# Designing a minibinder against a LysR family regulator

The target is a DNA-binding transcriptional LysR family regulator from Micrococcales, and the sequence shown may be one domain of it.

Target sequence: MAHTASLLETMEQAEADLAASLTTVTGTVRIAVFQSAALALMPETLTRMSRTYPEVRIEMIQREPETALHETWARDFDLVIAEQYPGHAAPRYPELDRVRLTTDAIRLAVPPASDGGTAVSSISSIEDTAELAWVMEPRGAASRHWAEQACRSAGFEPDVRYETADLQAQIRLIESGNAVALMPDLVWTGRDTTARLLDLPGKPRRTVFTSVRRSSAKRPAILAARETLAATAGAVAADVAG

Starting design, a minibinder of 76 residues: GDDDDFLSPEAIEAFGELLARYSRGLGNPQAREARFELLKGAMKKLFRKQFGLSEEQAEKMYAEVKAKAREILRKQ

Folding the sequences together gives this model.
């Protein structure tokens, strides 16, 4: 019933107002986050939150971005960290805001040249991978769709021999000489890799953004989480660049 | 009161749960009551703005919300 939805929005606004009347930032923020952002951003974010806002409880669940946006709209989460690939719109819900958090490059990851395979050692562009095994995320993922389109724009249909949503598994397949993939640069935060990382034409970037329900956006704990995520993302970007 | 108490039983329960959540962990009933008084202004202001209540009506509704919050905290 329309009256019930209006009550939920009113209660969220009431919570923001009530929390703002306290001198300490407190409350629980339920965060949904996709894998590469969880690896790259959440450890330092959680550390900073516990130091600066000790009365705020963060609960974190890993979720695919499209699912997480819907579940935040449905009030299962308070804040989602989501992604948008070039040319592919993330789902929009009028009740949710969207604030850019960071961007990262998307690069071609190929096996180490030292694996002895002549076809691998000679890879200098995406076109050179037309006859190689690819690993990609499942169909329905924005990254999957984008990767297939990138291959088609390069003139070939990829041999998607391996499918997994687990980016760590994808990295292991690449490093072992068994696959190539397109990888977002956040996945490399805080790790070395033996994979060769090659720029793509146009140096495409994905956007990472945060989204919360507009009726709860001024809640002090949510503002604190967004501020801290932004500071963390800025530090990660500086380290990568430097 | 009557059906012109201006908040449905569902709304009173929801506001009671909210007040209880922001009063949890205070250790004793006197601390909880002090927190209820601290939060009273924000809650009554919302009642007046969102539901059009007079000051007197907002006071009455806050008393009902407090009673619900006490009930919720006793069950936990």

Every structure and outcome described here was computed by a model that predicts structures; none has been tested in the laboratory.

## Arg21Lys + Tyr22Asp

What happens when two neighbours on the binder's helix 1 change together, Arg21 to lysine and Tyr22 to aspartate?

The result is a large predicted loss, so the starting design stays the best so far. In that design, Arg21 forms a salt bridge with the target's Glu15, while Tyr22 hydrogen-bonds to Glu15 and lies against Glu15, Ala19 and Thr26. The variant has no reliable predicted placement on the target. Lysine keeps the positive charge, but Asp22 brings a negative charge close to Glu15, and repulsion may contribute.

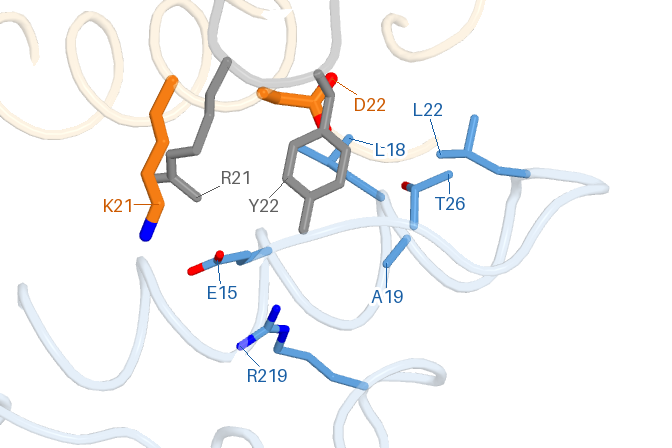
Arg21Lys and Tyr22Asp near the target's Glu15, Leu18, Ala19 and Leu22, with the old side chains gray, the new ones orange and the target's residues blue. Here and below, any dashes link polar atoms that lie close in one sampled model; the text counts only contacts that most of the models share.

## Glu10Leu + Leu18Phe + Arg35Ala

And if Glu10 becomes leucine and Leu18 phenylalanine, both on helix 1, while Arg35 on helix 2 becomes alanine?

Again the model predicts a large loss, and the starting design is kept. Before the change, Glu10 touches the target's Leu7, Leu18 sits among Met11, Ala14, Glu15 and Leu18, and Arg35 covers Leu22. Afterwards the model cannot place the binder with confidence. Ala35 is much shorter than arginine and probably covers Leu22 poorly, but the three substitutions cannot be separated.

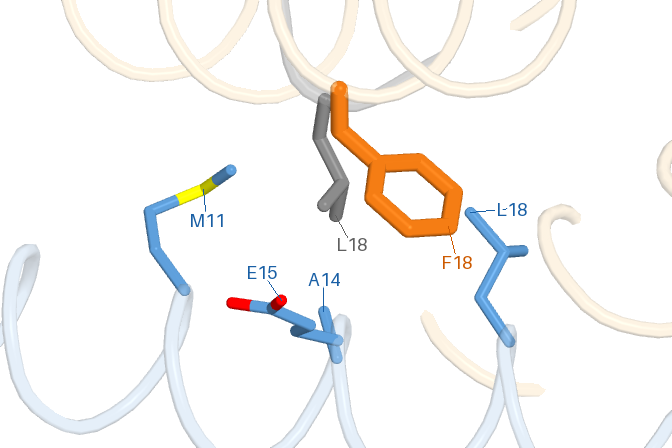
Leu18Phe beside the target's Met11, Ala14, Glu15 and Leu18, with the variant laid onto the earlier design's pose.

## Leu46Ile

Does it matter if Leu46, on helix 2, is swapped for isoleucine, a side chain of the same size but a different shape?

It does: this single substitution brings a predicted gain, and Ile46 is carried forward. Leucine and isoleucine both rest against the target's Ala14, so the direct contact looks unchanged. The one addition is elsewhere, where the binder's Tyr22 now touches the target's Gly27. These contacts do not really explain the improvement.

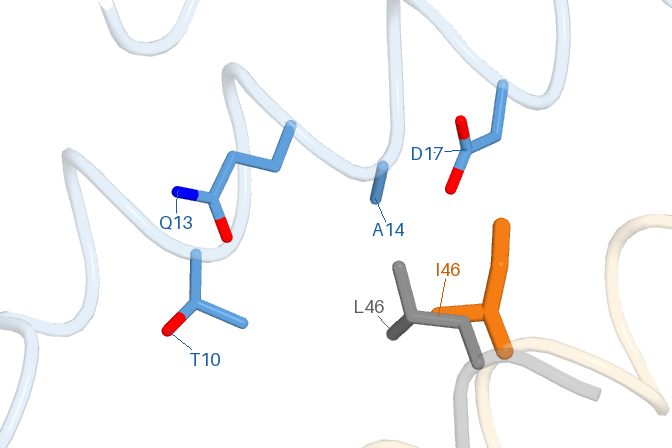
Leu46Ile near the target's Thr10, Gln13, Ala14 and Asp17.

## Glu10His + Ala11Glu + Gln50Lys

What if Glu10 and Ala11 on helix 1 become histidine and glutamate, and Gln50 on helix 2 becomes lysine?

The variant shows a predicted gain, and all three substitutions join the best design so far. Position 10 makes only a marginal contact with the target's Leu7 both before and after. Glu11 now lies firmly against Leu7, which Ala11 only grazed, and Lys50 does the same with Thr10, where Gln50 had little hold. Tyr22 loses its touch on Gly27. The longer side chains at 11 and 50 may simply reach further, though no variant shows which substitution matters.

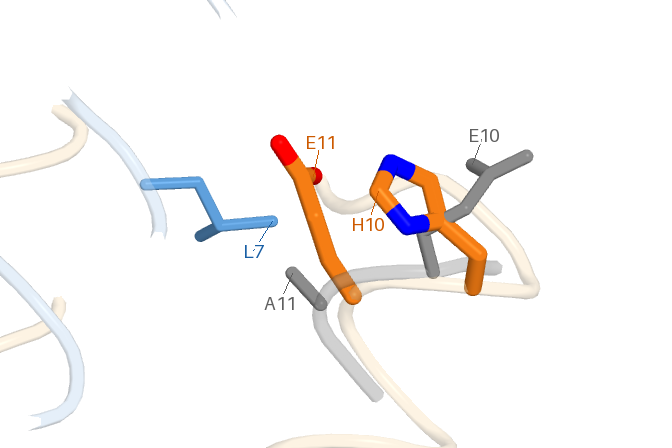
Glu10His and Ala11Glu beside the target's Leu7.

## Arg21Glu + Ala42Phe + Ile46Ser

How does the design respond when Arg21 on helix 1 becomes glutamate, and Ala42 and Ile46 on helix 2 become phenylalanine and serine?

Poorly, with a large predicted loss; none of the three is kept. Arg21 had its salt bridge with the target's Glu15, Ala42 rested on Asp17 and Leu18, and Ile46 on Ala14. The variant yields no trustworthy placement. Glu21 would set a negative charge against Glu15, a likely source of repulsion, although the other two substitutions may share the blame.

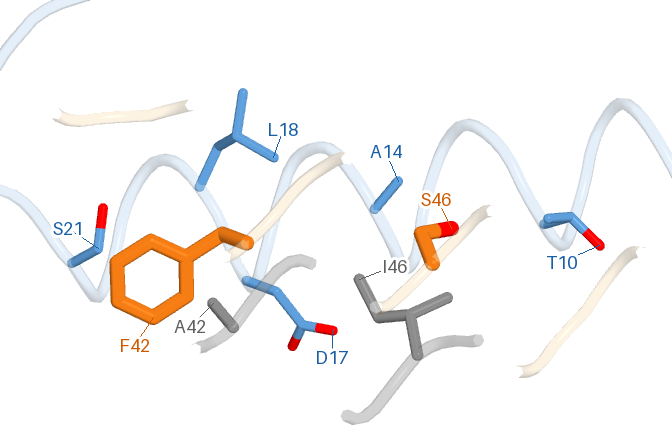
Ala42Phe and Ile46Ser near the target's Thr10, Ala14, Asp17, Leu18 and Ser21.

## Ala14Asp + Phe15Tyr + Leu39Met

Can helix 1 take aspartate at Ala14 and tyrosine at Phe15, with methionine replacing Leu39 on helix 2?

Not according to the model, which gives a large predicted loss and leaves the best design so far unchanged. Ala14 and Phe15 both touch the target's Met11, and Leu39 lies against Leu18 and Leu22. With the substitutions in place, the predicted position is too uncertain to read. Asp14 puts a charge beside nonpolar Met11, which is probably unfavorable; the parts played by Tyr15 and Met39 stay unknown.

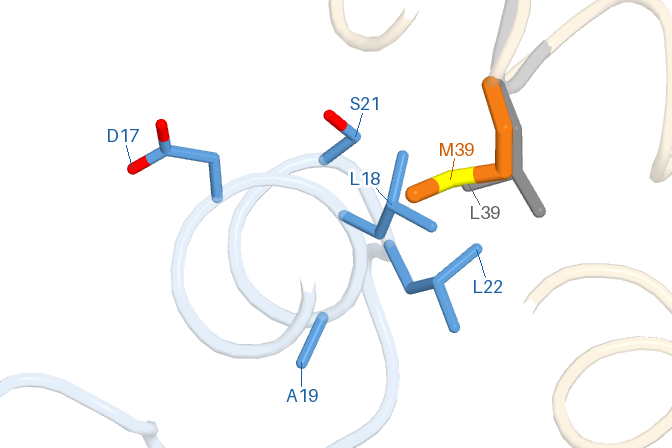
Leu39Met near the target's Asp17, Leu18, Ala19, Ser21 and Leu22, with the variant laid onto the earlier design's pose.

## His10Glu + Ala34Ile

What follows when position 10 on helix 1 returns to glutamate and Ala34 on helix 2 becomes isoleucine?

A predicted gain follows, and both substitutions are carried forward. Ala34 had no lasting contact with the target; Ile34 rests on Leu223, Arg226 and Glu227. Glu10 settles more firmly on Leu7 than His10 did. Elsewhere, the binder's Leu26 reaches Glu227, and Asn28 and Gln30 hydrogen-bond to the backbones of Ala230 and Arg100. Tyr22 loses Thr26, and Ala42 loses Leu18. The larger nonpolar side chain at 34 plausibly helps, but it was not tried alone.

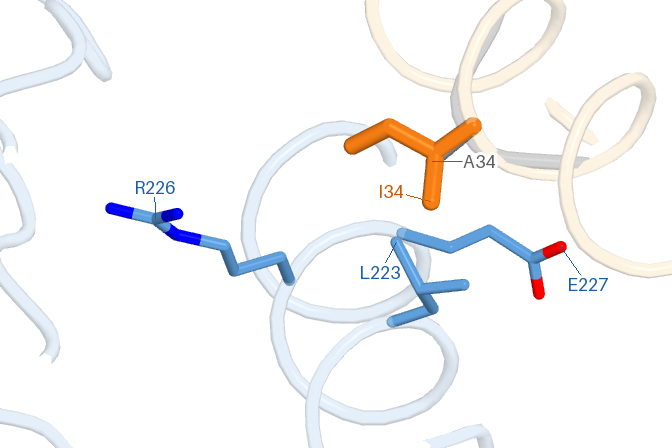
Ala34Ile near the target's Leu223, Arg226 and Glu227, with the old binder laid onto the new pose.

## Arg21Val + Leu26Asn + Ile46Leu

Suppose Arg21 on helix 1 becomes valine, Leu26 in the loop becomes asparagine, and Ile46 on helix 2 goes back to leucine. What then?

The model predicts a large loss, and the best design so far stands. There, Arg21 pairs with the target's Glu15, Leu26 touches Glu227 and Ile46 touches Ala14. The variant is not placed confidently. Valine has no charge and cannot form the salt bridge with Glu15, which may be part of the reason.

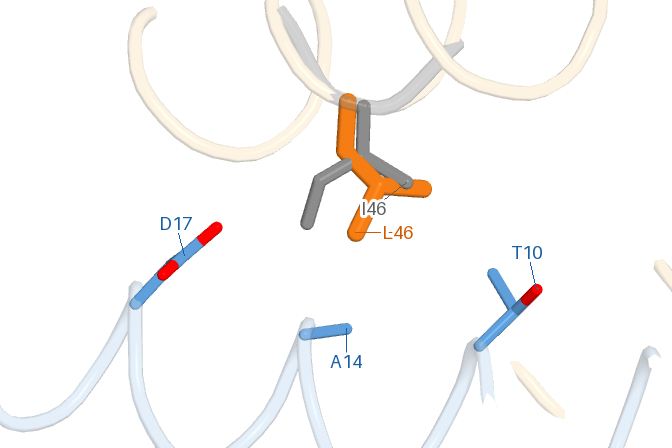
Ile46Leu near the target's Thr10, Ala14 and Asp17, with the variant laid onto the earlier design's pose.

## Tyr22Phe

How much depends on the hydroxyl group of Tyr22, on helix 1, if phenylalanine takes its place and nothing else changes?

Here the substitution brings a large predicted loss, and Tyr22 is retained. Tyrosine hydrogen-bonds to the target's Glu15 and touches Glu15 and Ala19. Phenylalanine has no hydroxyl, so that hydrogen bond goes, yet the ring still meets both residues and adds Leu18 and Leu22. Farther away, Gln30 loses its contact with Ala230 and Leu38 its contact with Tyr53. The missing hydrogen bond may matter, but the size of the loss is not clearly explained.

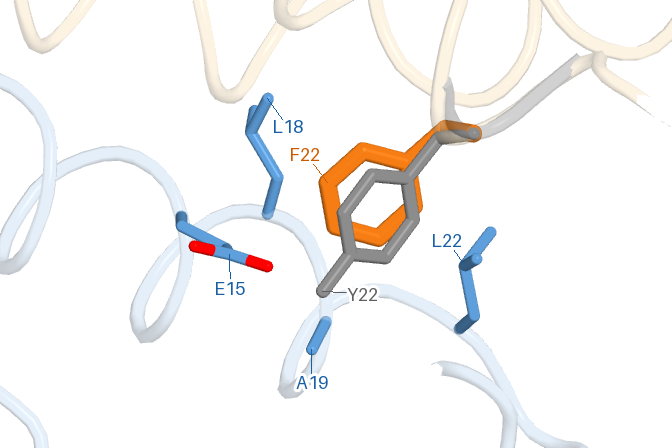
Tyr22Phe near the target's Glu15, Leu18, Ala19 and Leu22, with the old binder laid onto the new pose.

## Phe15Tyr + Leu18Ser + Phe51Ser

What if Phe15 and Leu18 on helix 1 become tyrosine and serine, and Phe51 on helix 2 also becomes serine?

This is another large predicted loss, and nothing is carried forward. Tyr15 keeps the target's Met11 and adds Thr10 and Ala14. Ser18, however, only grazes Met11, Glu15 and Leu18 and no longer meets Ala14, while Ser51 loses Thr10 altogether. New contacts appear around Ala14 and Tyr22, but they do not rescue the prediction. Small, polar serine probably fills these places badly.

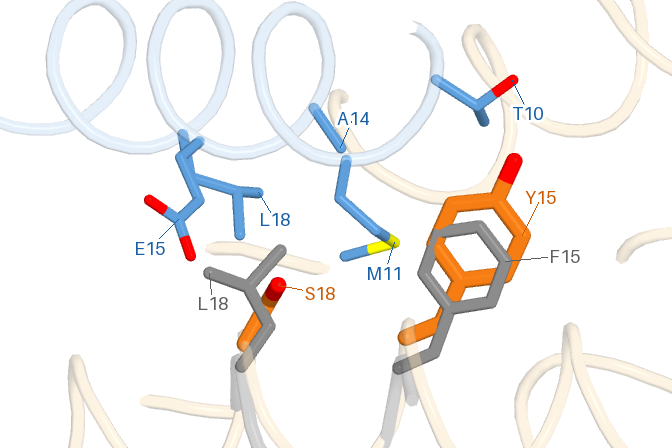
Phe15Tyr and Leu18Ser near the target's Thr10, Met11, Ala14, Glu15 and Leu18.

## Ala14Met + Arg35Asn + Leu38Lys

Could methionine at Ala14 on helix 1 work alongside asparagine at Arg35 and lysine at Leu38, both on helix 2?

The answer is a predicted loss, less severe than a large one, and the best design so far remains. Met14 keeps the target's Met11 and gains Leu7. Asn35 loses both Leu22 and the salt bridge with Glu227, and Lys38 leaves Tyr53, Pro220, Leu223 and Ala224. The binder shifts, and the loop contacts of Leu26, Asn28 and Gln30 disappear. A charged lysine probably suits the largely nonpolar patch around position 38 poorly.

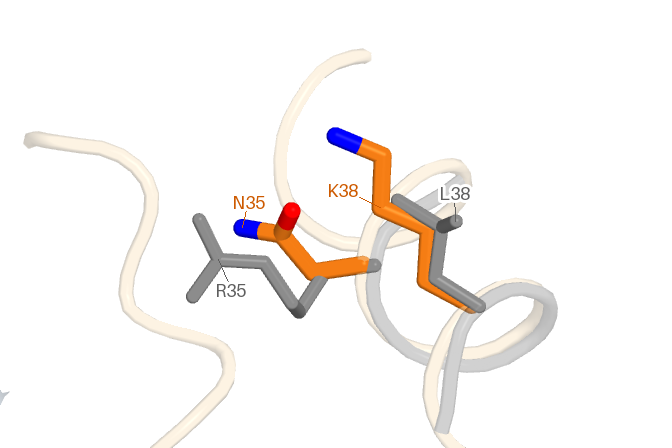
Arg35Asn and Leu38Lys, with the old binder laid onto the new pose and no target residue close enough to be drawn.

## Ala14Val + Ala31Leu + Phe51Leu

Is there room for valine at Ala14 on helix 1 and leucine at Ala31 on helix 2, with Phe51 on helix 2 also becoming leucine?

The prediction is a large loss, so all three are dropped. Ala14 touches the target's Met11, Ala31 lies against Ala230 and Ala231, and Phe51 covers Thr10. No dependable placement emerges for the variant. The added bulk at 14 and 31 may crowd the target, though the combined test cannot confirm it.

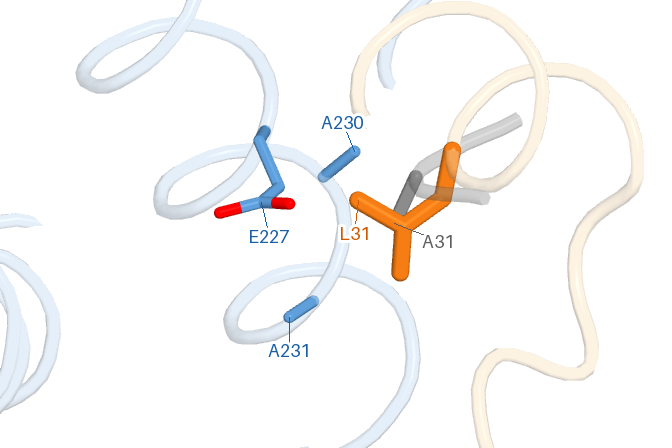
Ala31Leu near the target's Glu227, Ala230 and Ala231.

## Ile12Val + Tyr22Phe + Gly27Glu

Does Tyr22Phe behave differently when Ile12 on helix 1 becomes valine and Gly27 in the loop becomes glutamate?

It does: together they give a predicted gain, and all three enter the best design so far. Phe22 again gives up the hydrogen bond to the target's Glu15 and touches Glu15, Leu18, Ala19 and Leu22. Positions 12 and 27 have no lasting target contact before or after. Ala31 gains Glu227, while Asn28 loses its hydrogen bond to the backbone of Ala230. The companions evidently alter the outcome, but the contacts do not show how.

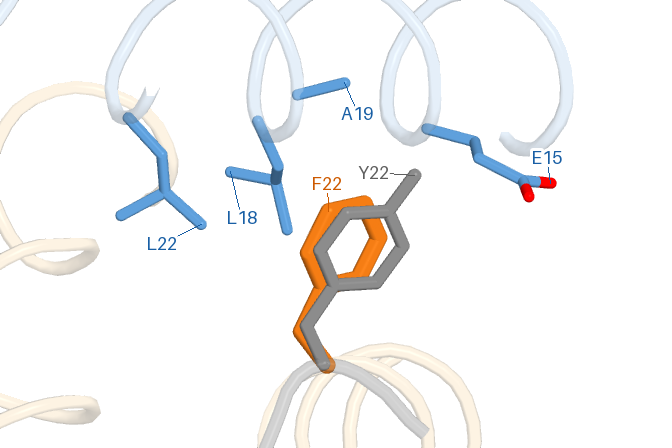
Tyr22Phe near the target's Glu15, Leu18, Ala19 and Leu22, in the variant that also carries Ile12Val and Gly27Glu.

## Glu37Asp + Leu38Val

What do two slightly shorter side chains do on helix 2, aspartate at Glu37 and valine at Leu38?

They produce a large predicted loss, and the originals stay. Glu37 forms a salt bridge with the target's Lys218 and touches Leu223; Leu38 lies against Tyr53, Pro220 and Leu223. The variant has no clear predicted position. Aspartate keeps the charge but is shorter, so it may not reach Lys218 as well.

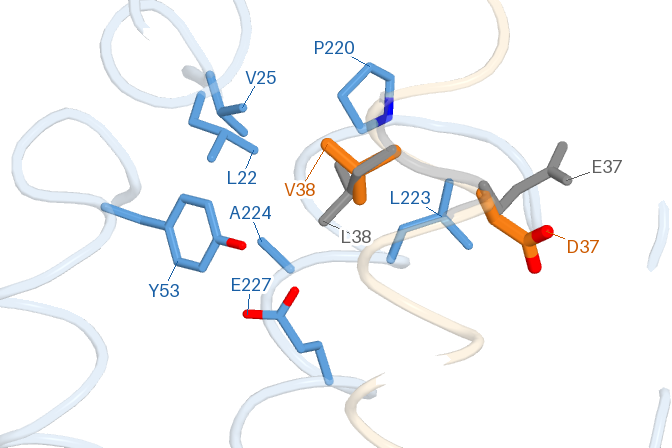
Glu37Asp and Leu38Val near the target's Tyr53, Pro220, Leu223 and Glu227, with the variant laid onto the earlier design's pose.

## Glu10Asp + Phe22Val + Leu38Ala

And what if the trimming falls on Glu10 and Phe22 of helix 1, now aspartate and valine, and on Leu38 of helix 2, now alanine?

A large predicted loss results, leaving the best design so far as it was. Glu10 rests on the target's Leu7, Phe22 on Glu15, Leu18, Ala19 and Leu22, and Leu38 on Tyr53, Pro220 and Leu223. The model finds no placement it can support. Less nonpolar surface at 22 and 38 is a likely contributor.

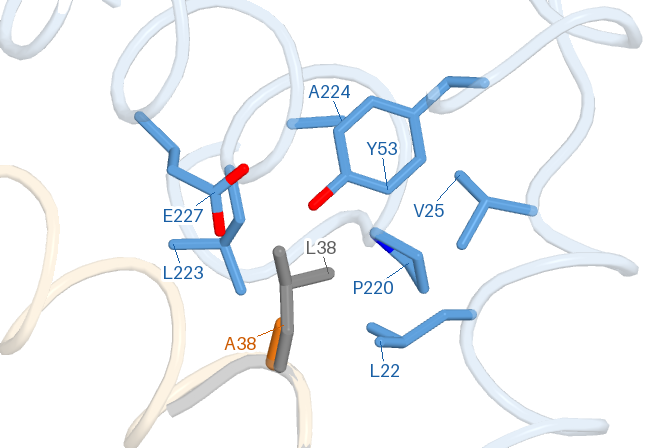
Leu38Ala near the target's Tyr53, Pro220, Leu223 and Ala224, with the variant laid onto the earlier design's pose.

## Gln30Asp + Arg35Tyr + Ala42Pro

How does helix 2 cope with aspartate at Gln30, tyrosine at Arg35 and proline at Ala42?

Badly, by a large predicted loss, and none is kept. Gln30 hydrogen-bonds to the backbone of the target's Arg100 and touches Ala230. Arg35 covers Leu22 and pairs with Glu227, while Ala42 makes only slight contact. The variant's placement is unresolved. Proline commonly disrupts helices, so it may harm the binder itself, but the other two substitutions could also be responsible.

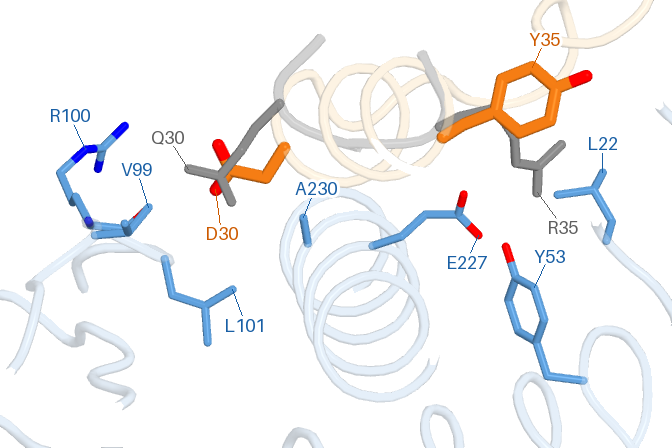
Gln30Asp and Arg35Tyr near the target's Leu22, Arg100, Glu227 and Ala230, with the variant laid onto the earlier design's pose.

## Arg35Ile

What does Arg35 on helix 2 contribute by itself, if isoleucine replaces it and nothing else changes?

A good deal, judging by the large predicted loss; Arg35 stays. Ile35 has no lasting contact with the target, so both Leu22 and the salt bridge with Glu227 are gone. The binder shifts, Leu26 loses Glu227, and Gln30 loses Arg100 and Ala230, while Ile46 gains Leu18. Isoleucine carries no charge to pair with Glu227, which probably matters here.

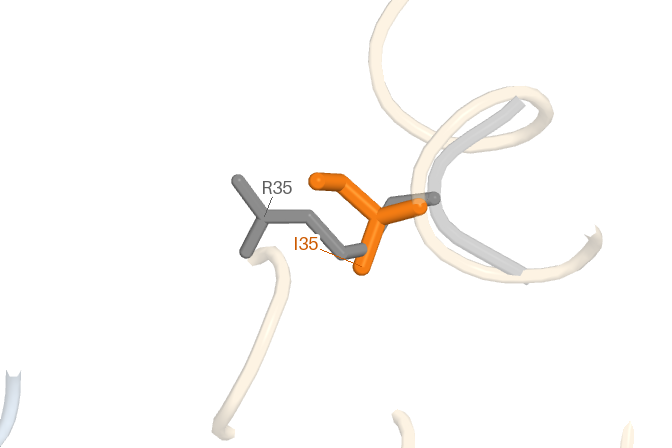
Arg35Ile, with the old binder laid onto the new pose and no target residue close enough to be drawn.

## The final design

Which design ends up best? It is the one carrying Ala11Glu, Ile12Val, Tyr22Phe, Gly27Glu, Ala34Ile, Leu46Ile and Gln50Lys, a large predicted gain over the start with a confidently predicted interface.

Final design: GDDDDFLSPEEVEAFGELLARFSRGLENPQAREIRFELLKGAMKKIFRKKFGLSEEQAEKMYAEVKAKAREILRKQ

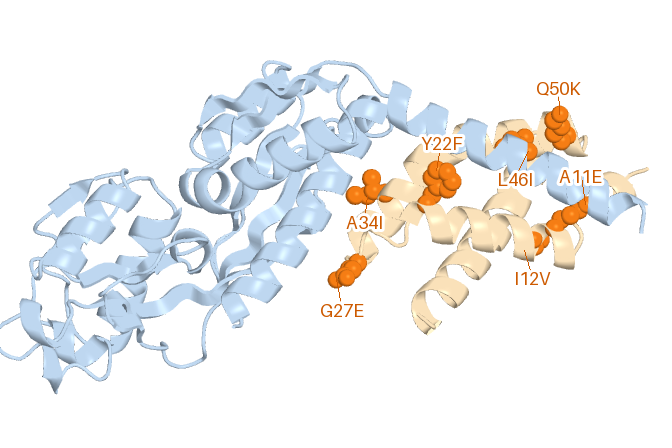
The whole final complex, with the target pale blue, the binder pale orange and the side chains that differ from the start shown as orange spheres.

## What does this target want from a binder?

The predictions favor two helices that cover the target's nonpolar surface and pair with its charges at the edges. On helix 1, Ala14, Phe15 and Leu18 meet Met11, and Leu18 also reaches Ala14, Glu15 and Leu18. On helix 2, Leu39, Met43 and Ile46 extend this nonpolar contact, and Ile34 and Leu38 cover the area around Leu223. Every replacement tried at 14, 15, 18, 38 and 39 came with a loss, though always in company.

Charge needs matching. Arg35 opposite Glu227 has the clearest support, because replacing it alone was costly. Arg21 opposite Glu15 and Glu37 opposite Lys218 look valuable too, but were only changed alongside other residues. Near Glu15, avoid adding negative charge.

Position 22 favors an aromatic ring, yet phenylalanine lost alone and gained with Ile12Val and Gly27Glu, so its value depends on context. At 46, isoleucine beat leucine when tested alone. Glutamate at 10 and 11 appears in the best design beside Leu7, without proof of its separate worth.

What to avoid, then? The predictions speak against small polar side chains at 18 and 51, charge at 14 or 38, and proline at 42, all with the doubt that comes from combined substitutions.